# A Nanobody Against a Bacterial Peptidase M15A Domain Protein

A loop tryptophan, adjoining a histidine and a tyrosine, marked the site addressed on this target, a bacterial Peptidase M15A C-terminal domain-containing protein. The binder was a 118-residue nanobody.

Target sequence: MTRGTPVSAHLVWEEICCGCHRRGCADGCTGGALDPAVADLFERIRASCSSYLGRDCPIRVSSGVRCPAHNRRVGGAAESAHLEGKALDLLCPEGLSLEIFWAVCGQEAGDGGFGKYHWGAHVDTRTHPPCRRWSVL

Starting nanobody: QVQLVESGGGLVQPGGSLRLSCVDSRSILYFPHMNWYRQAPGKERELVAALLEAELEKYADSVKGRFTISRDNAKNTVYLQMRDLKPEDTAVYYCNLGNTDSRHPGPWGQGTQVTVSS

The two are predicted to dock like this:
């Protein structure tokens, strides 16, 4: 995949590819691909935030796909959903409180995973076990 | 394992400035997720600033416009530049690697004390 390739209505590939690829890492990491289900989840979260604010609400992605080496470097779990392209770390957008952002993320994640962080939220589309919830506060 | 050491705290008058440093003394690897936290007496630890993947920055509302997080990869160091300091900024400041899907934060260091008083 190349820069500018659409992943969803508001995501392009370079926004979600592996962090080591984005930073010009060593050969061997191709940046990966995002599972469409989590791209759809992103769009639902973005739409809900926009509806709440009554205006377009851009949401920035901090982390999407991770290769194994990058996952270890950032302290990701050995079985991280990011390894399969099934997770996104989302920065709480400007103008929205963390509490509201967390509520939107948790509701939209449904049976998927949702983690609360001081900077925003992790969401994923894994359902085994369903409805995983955690807080790193 | 990453081991982080905070420094640069001190006593300063209101309106003053300090720059905190967070050094990984064991690694030359970059820090895609680095956070500054603070804990005032009798309060819970709170996020002050986050340097996230994709060069994203997040600040607590109480420090926005006054504090700046930055990174110097050549020195393996993350900074928190604090300006226009106020008594309510008095706290122990900690840095930590922002584990993005861990249910447990990494080990906390001793922190660095910032005291703002006349």
């Amino acid at each position: 995949m190349t820069r500018g390739t659409p992943v969803s209505a508001h995501l392009v590939w370079e926004e979600i590819c592996c962090g080591c690829h984005r930073r010009g890492c060593a050969d061997g990491c191709t940046g990966g691909a995002l599972d469409p289900a989590v791209a759809d989840l992103f769009e639902r979260i973005r739409a809900s935030c926009s509806s709440y604010l009554g205006r377009d609400c851009p949401i920035r992605v901090s982390s999407g796909v991770r290769c194994p080496a990058h996952n270890r470097r950032v302290g990701g779990a050995a079985e991280s959903a990011h390894l399969e392209g099934k997770a996104l770390d989302l920065l709480c957008p400007e103008g929205l409180s963390l509490e509201i952002f967390w509520a939107v993320c948790g509701q939209e994640a449904g049976d998927g995973g949702f983690g609360k962080y001081h900077w925003g939220a992790h969401v994923d589309t894994r359902t085994h076990p369903p409805c995983r919830r955690w807080s790193v506060l | 394992q990453v081991q982080l050491v905070e420094s640069g705290g001190g006593l300063v008058q209101p309106g003053g400035s300090l720059r905190l440093s967070c050094v990984d003394s064991r690694s030359i690897l970059y820090f895609p997720h680095m956070n500054w936290y603070r804990q005032a007496p009798g309060k819970e630890r709170e996020l002050v600033a986050a340097l996230l993947e994709a060069e994203l920055e997040k600040y607590a509302d109480s420090v926005k416009g006054r504090f700046t997080i930055s990174r110097d990869n050549a020195k393996n160091t993350v900074y928190l530049q604090m300006r226009d300091l106020k008594p309510e900024d008095t706290a122990v400041y900690y840095c930590n690697l922002g584990n993005t899907d861990s249910r447990h934060p990494g080990p906390w260091g001793q922190g660095t004390q910032v005291t703002v008083s006349s």

All structures and binding outcomes here were predicted rather than measured. At each step, a script made substitutions in the best design so far, called the reference. Numbering is sequential along each chain, not by an antibody scheme, and residues belong to the binder unless assigned to the target.

## CDR1 and CDR2

Step 1 changed F to G at position 31, a CDR1 residue with no steady target contact. The variant's predicted interaction kept about the strength of the reference. Glycine made no lasting contact either, suggesting that the ring contributed little in this pose. The reference retained F31.

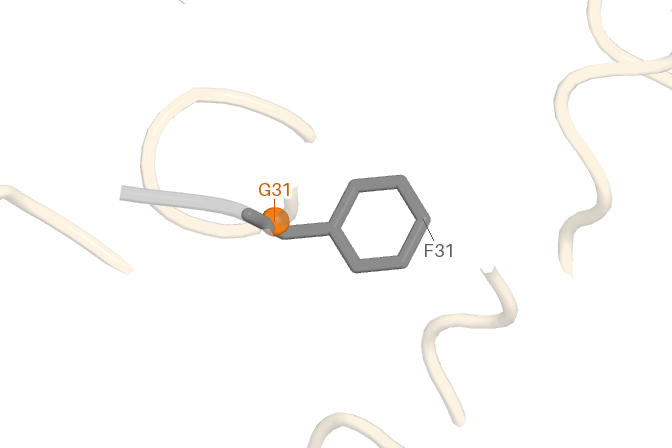
F to G at position 31, with the old side chain gray and the new residue orange; target residues, blue in other close-ups, are too distant to appear. In every panel, a dashed line is a polar contact in that particular model; the discussion ignores those that don't recur across predictions.

Step 2 changed L to F at position 52 in CDR2, where leucine rested against target S62 and W119. Against the reference, it likely lost on binding. No reliable pose emerged; the larger ring may have been hard to accommodate in this version of the binder.

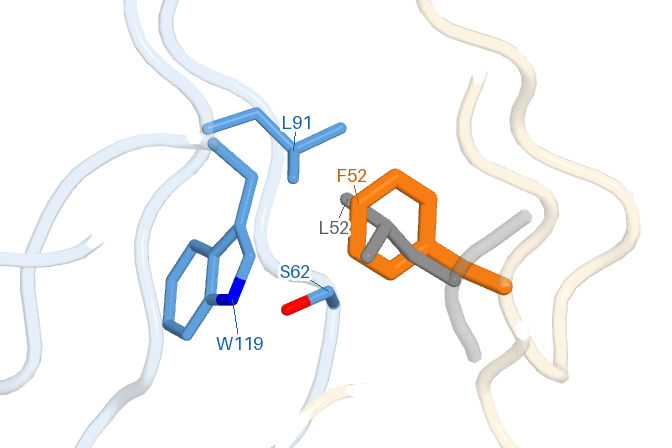
L to F at position 52, with target S62, L91 and W119.

Step 3 changed L to I at position 56, a CDR2 residue lying against target R60 and S62. The substitution was expected to weaken the complex greatly. The binder could not be placed with confidence, perhaps because isoleucine branches closer to the backbone than leucine does.

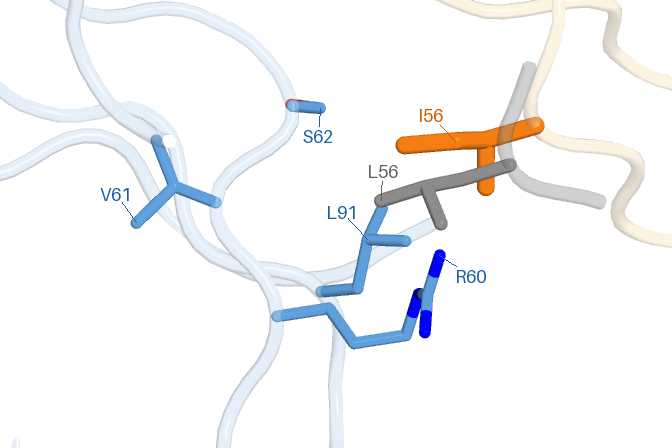
L to I at position 56, with target R60, V61, S62 and L91.

## CDR2 and CDR3

Step 4 combined E to Y at position 53 in CDR2 with G to E at position 98 and T to G at position 100 in CDR3. E53 had hydrogen-bonded to target S62, S63 and H70, and T100 to target R66 and D89; G98 had no steady partner. In the model, the binder appeared no better or worse at binding.

The pose shifted. Y53 leaned on target S62, E98 hydrogen-bonded to target H118 and W119, and the G100 backbone bonded to target D89, Y117 and H122. New bonds plausibly offset lost ones, and the reference stood.

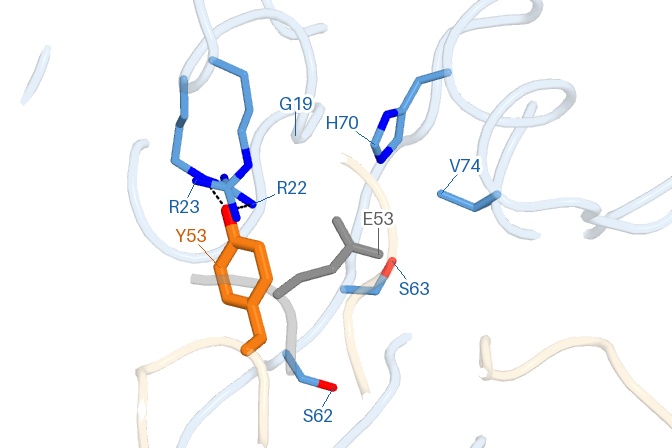
E to Y at position 53, with target residues including S62, S63 and H70.

Step 5 changed T to H at position 100, removing the hydroxyl beside target R66 and D89. The predicted interaction lost strength against the reference. The pose was uncertain, but an imidazole ring may have been too bulky for this polar spot.

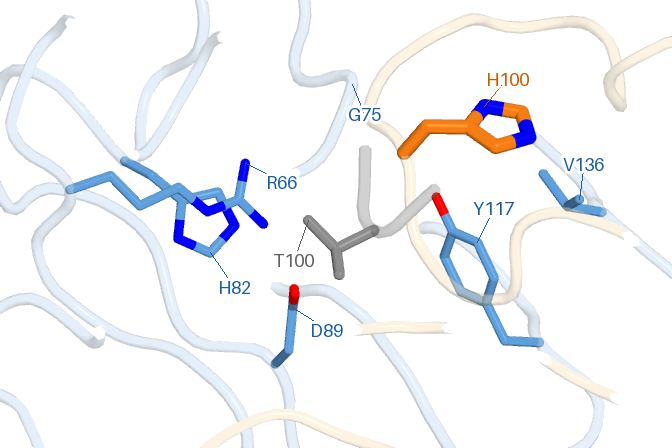
T to H at position 100, with target residues including R66, H82, D89 and Y117.

Step 6 changed D to N at position 101, S to R at position 102 and R to N at position 103, all in CDR3. D101 had formed a salt bridge with target R66 and hydrogen bonds with target A77, S80 and Y117. S102 had grazed target Y117, W134 and V136, and R103 only the last of these. The variant likely lost heavily on binding and had no dependable pose. Neutralizing the aspartate was a plausible cause, though it was not tested alone.

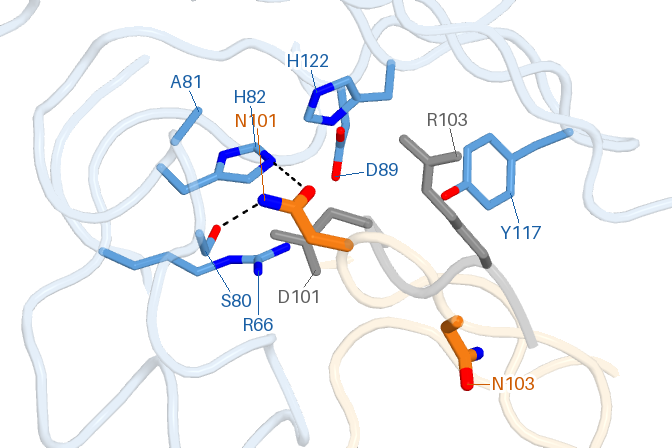
D to N at position 101 and R to N at position 103, with target residues including R66, S80 and Y117.

Step 7 changed A to T at position 54 in CDR2, where alanine brushed target R22, V61 and S62. This was expected to weaken the complex. No clear pose resulted; branching near the backbone may have crowded the target loop.

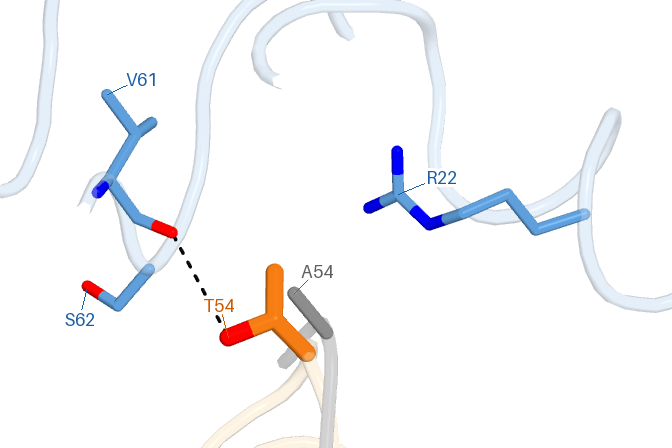
A to T at position 54, with target R22, V61 and S62.

Step 8 changed R to G at position 103, which lay just within reach of target V136. The modelled binder appeared worse at binding, and its placement was unresolved. So faint a contact hardly explained the loss, although glycine may have loosened CDR3.

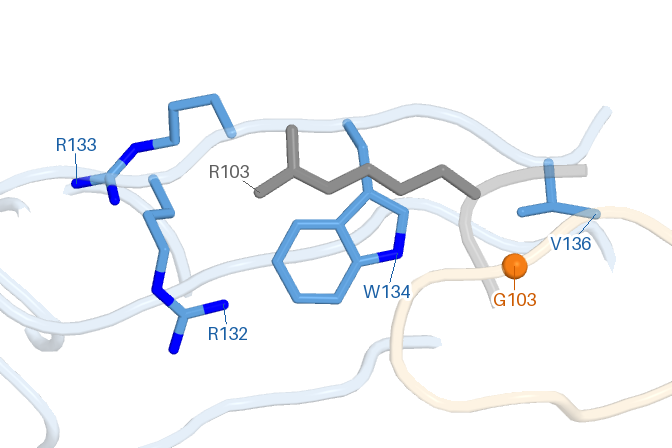
R to G at position 103, with target R132, R133, W134 and V136.

Step 9 changed K to Y at position 58, S to G at position 102 and R to P at position 103. K58, in CDR2, had lain against target L91 and W119, while the two CDR3 residues only skimmed the surface. The predicted interaction gained greatly in strength, and this variant became the reference.

Y58 met target H118 and W119, the G102 backbone hydrogen-bonded to target Y117 and W134, and P103 rested on target W134. Ring packing and a closer-fitting CDR3 probably outweighed the loss of salt bridges from E55 and K64, but no single substitution could be credited.

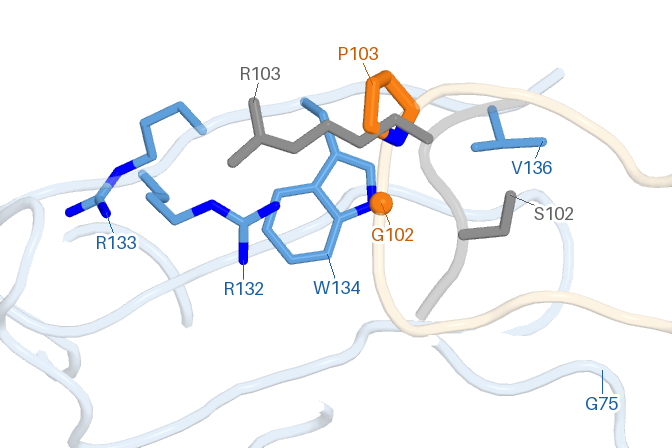
S to G at position 102 and R to P at position 103, with target residues including R132, W134 and V136.

## CDR1 and the Polar Contacts

Step 10 tried F to G at position 31 in the new reference, where the ring still lacked a steady partner. It likely tied on binding and was not kept. Glycine also lacked a partner, and new contacts from H33 to target V74 and from L97 to target G75 brought no evident advantage.

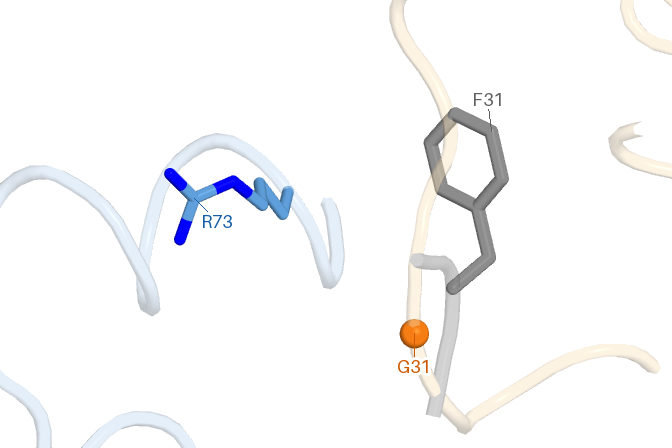
F to G at position 31, with target R73.

Step 11 changed Y to F at position 30, N to F at position 99 and D to N at position 101. Y30 had touched target R23, the N99 backbone had bonded to target Y117, and D101 had paired with target R66 amid several hydrogen bonds. Together, the substitutions were expected to weaken the complex severely.

F30 still touched target R23, and F99 met target V74 and G75, but N101 bonded only to the backbone of target G75. T100 also lost its bond to target D89. The missing charge was again a suspect, as was the bulk of F99.

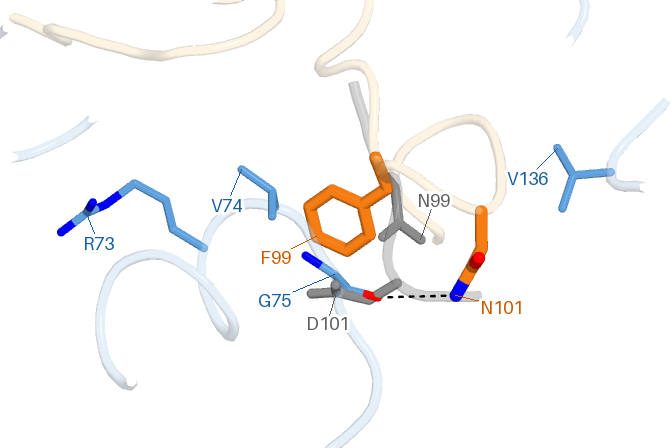
D to N at position 101 and N to F at position 99, with the old binder overlaid on the new pose near target R73, V74, G75 and V136.

Step 12 changed Y to E at position 30, E to N at position 53 and Y to Q at position 58. Y30 had contacted target R23, and Y58 target H118 and W119. E53 had bonded to target S62, S63 and H70 and formed a salt bridge with target R66. In the model, the binder appeared far worse at binding.

In a shifted pose, E30 paired with target R73, but N53 merely rested on target S62 and L91, and Q58 scarcely reached target H118. New charge pairs apparently could not replace the polar network and aromatic packing.

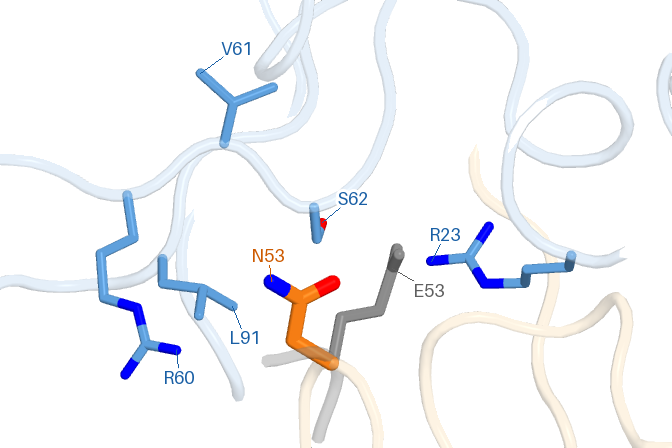
E to N at position 53, with the old binder overlaid on the new pose near target R23, R60, V61, S62 and L91.

Step 13 isolated E to N at position 53, replacing the partner of target S63, R66 and H70. The predicted interaction lost much of its strength, and no trustworthy pose remained. Shorter and uncharged, asparagine probably could not span the same polar groups.

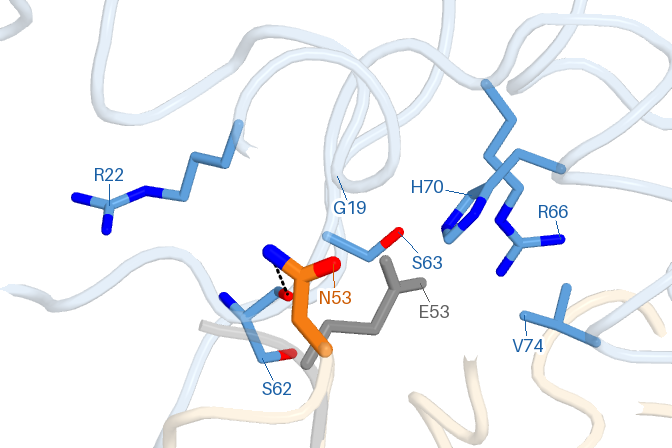
E to N at position 53, with target residues including S62, S63, R66 and H70.

## Around Target S62 and R23

Step 14 changed A to N at position 54, where alanine now sat against target S62. It likely won on binding and became the reference. N54 kept that contact and added hydrogen bonds to the backbone of target V61 and S62, the latter through its own backbone. The small amide seemed well suited to this exposed main chain.

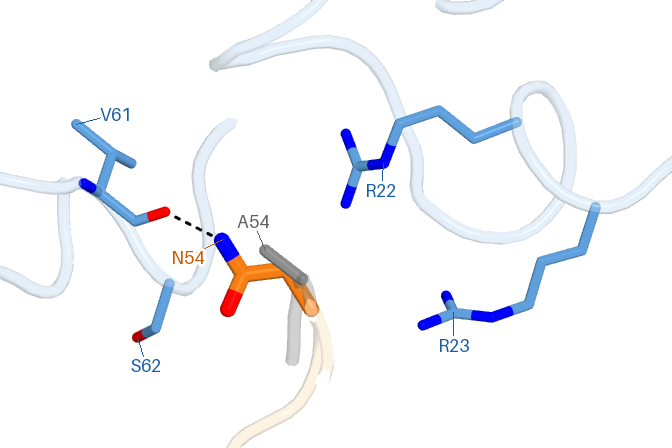
A to N at position 54, with target R22, R23, V61 and S62.

Step 15 returned to F to G at position 31, whose ring now lay against target R23. The substitution was expected to weaken the complex. Glycine only grazed target R23 and V74, suggesting that a formerly dispensable ring had become useful once it had a partner.

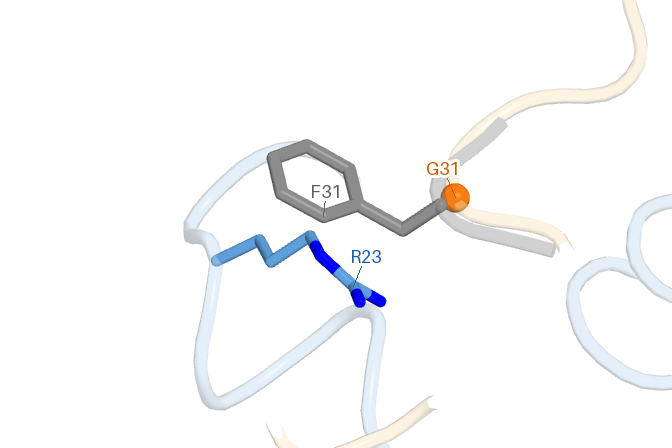
F to G at position 31, with target R23.

Step 16 changed L to S at position 29, F to L at position 31 and N to V at position 54. L29 had touched target V74, F31 target R23, and N54 the backbone of target V61 and S62. The modelled binder appeared much worse at binding. Neither new CDR1 residue held a contact, and V54 met target S62 without hydrogen bonding. Any of these losses could have contributed.

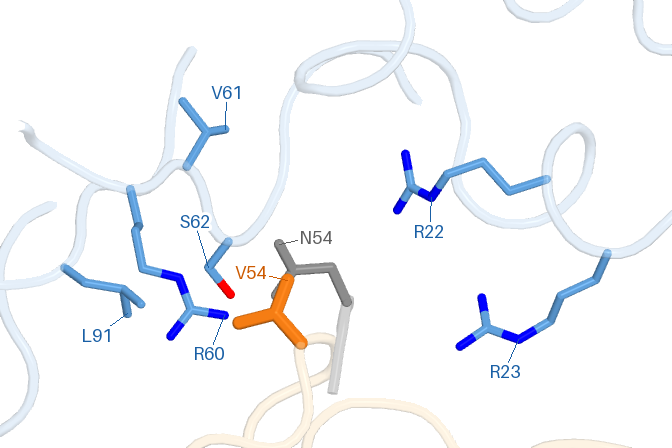
N to V at position 54, with target residues including R22, V61 and S62.

Step 17 changed N to Y at position 54 alone, replacing the residue bonded to target V61 and S62. The predicted interaction fell far below the reference in strength. Y54 reached the backbone of target C17 and pressed against target R22 and S62, but both earlier bonds vanished, and L56 left target R60. The large ring probably displaced CDR2.

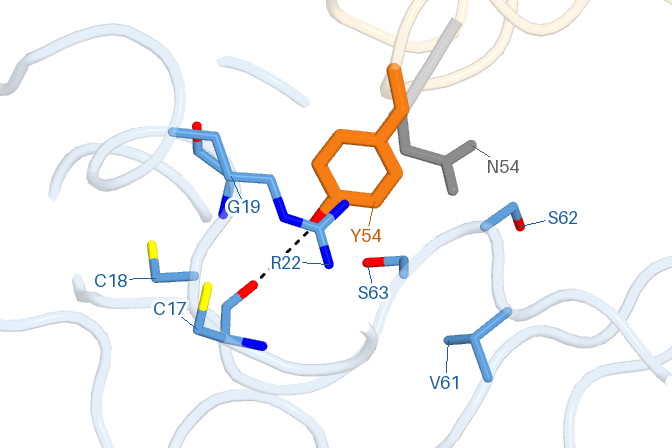
N to Y at position 54, with target residues including C17, R22, V61 and S62.

Step 18 revisited L to F at position 52, where leucine still contacted target S62 and W119. Against the reference, it likely won on binding and was kept. F52 preserved both contacts and reached target L91, although T100 lost its bond to target R66. Since the same substitution had fared worse in step 2, the intervening changes presumably let the ring fit.

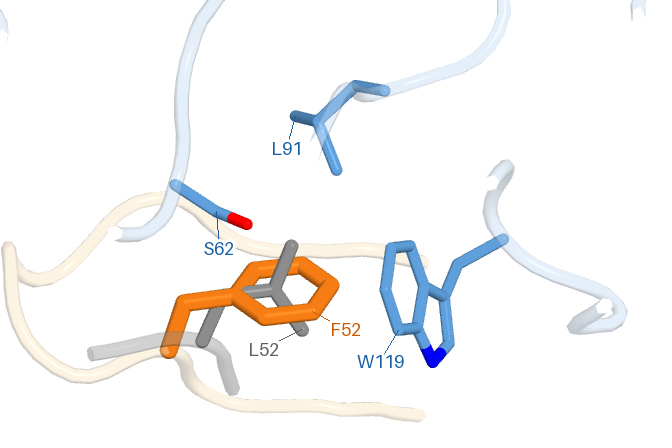
L to F at position 52, with target S62, L91 and W119.

## The Whole Interface

The best design came from step 18 and carried the new residues F52, N54, Y58, G102 and P103. It was predicted to bind far better than the starting nanobody, with a confidently modelled interface.

Final sequence: QVQLVESGGGLVQPGGSLRLSCVDSRSILYFPHMNWYRQAPGKERELVAALFENELEYYADSVKGRFTISRDNAKNTVYLQMRDLKPEDTAVYYCNLGNTDGPHPGPWGQGTQVTVSS

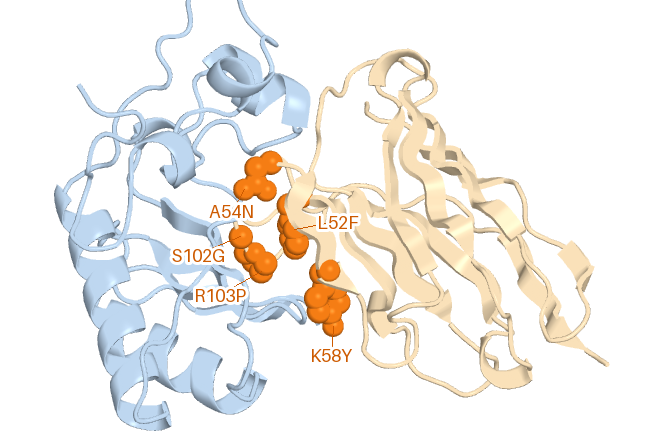
The final complex, with the target pale blue, the binder pale orange and side chains that differ from the start as orange spheres.

The predictions favored a polar core with two acidic residues, E53 and D101, paired with target R66, and a compact T100 bonded to target D89. Around it, they favored aromatic rings at positions 52 and 58 against target W119, leucine at 56 against target R60 and L91, and a small amide at 54 for the backbone of target V61. Glycine and proline at 102 and 103, introduced together with Y58, fitted CDR3 against target W134, while F31 covered target R23.

The predictions disfavored asparagine at 53, combinations that neutralized 101, threonine or tyrosine at 54, isoleucine at 56, histidine at 100 and glycine at 103. At positions 31 and 52, the predicted value of a ring depended on the rest of the binder, so a substitution was worth retesting after the reference changed.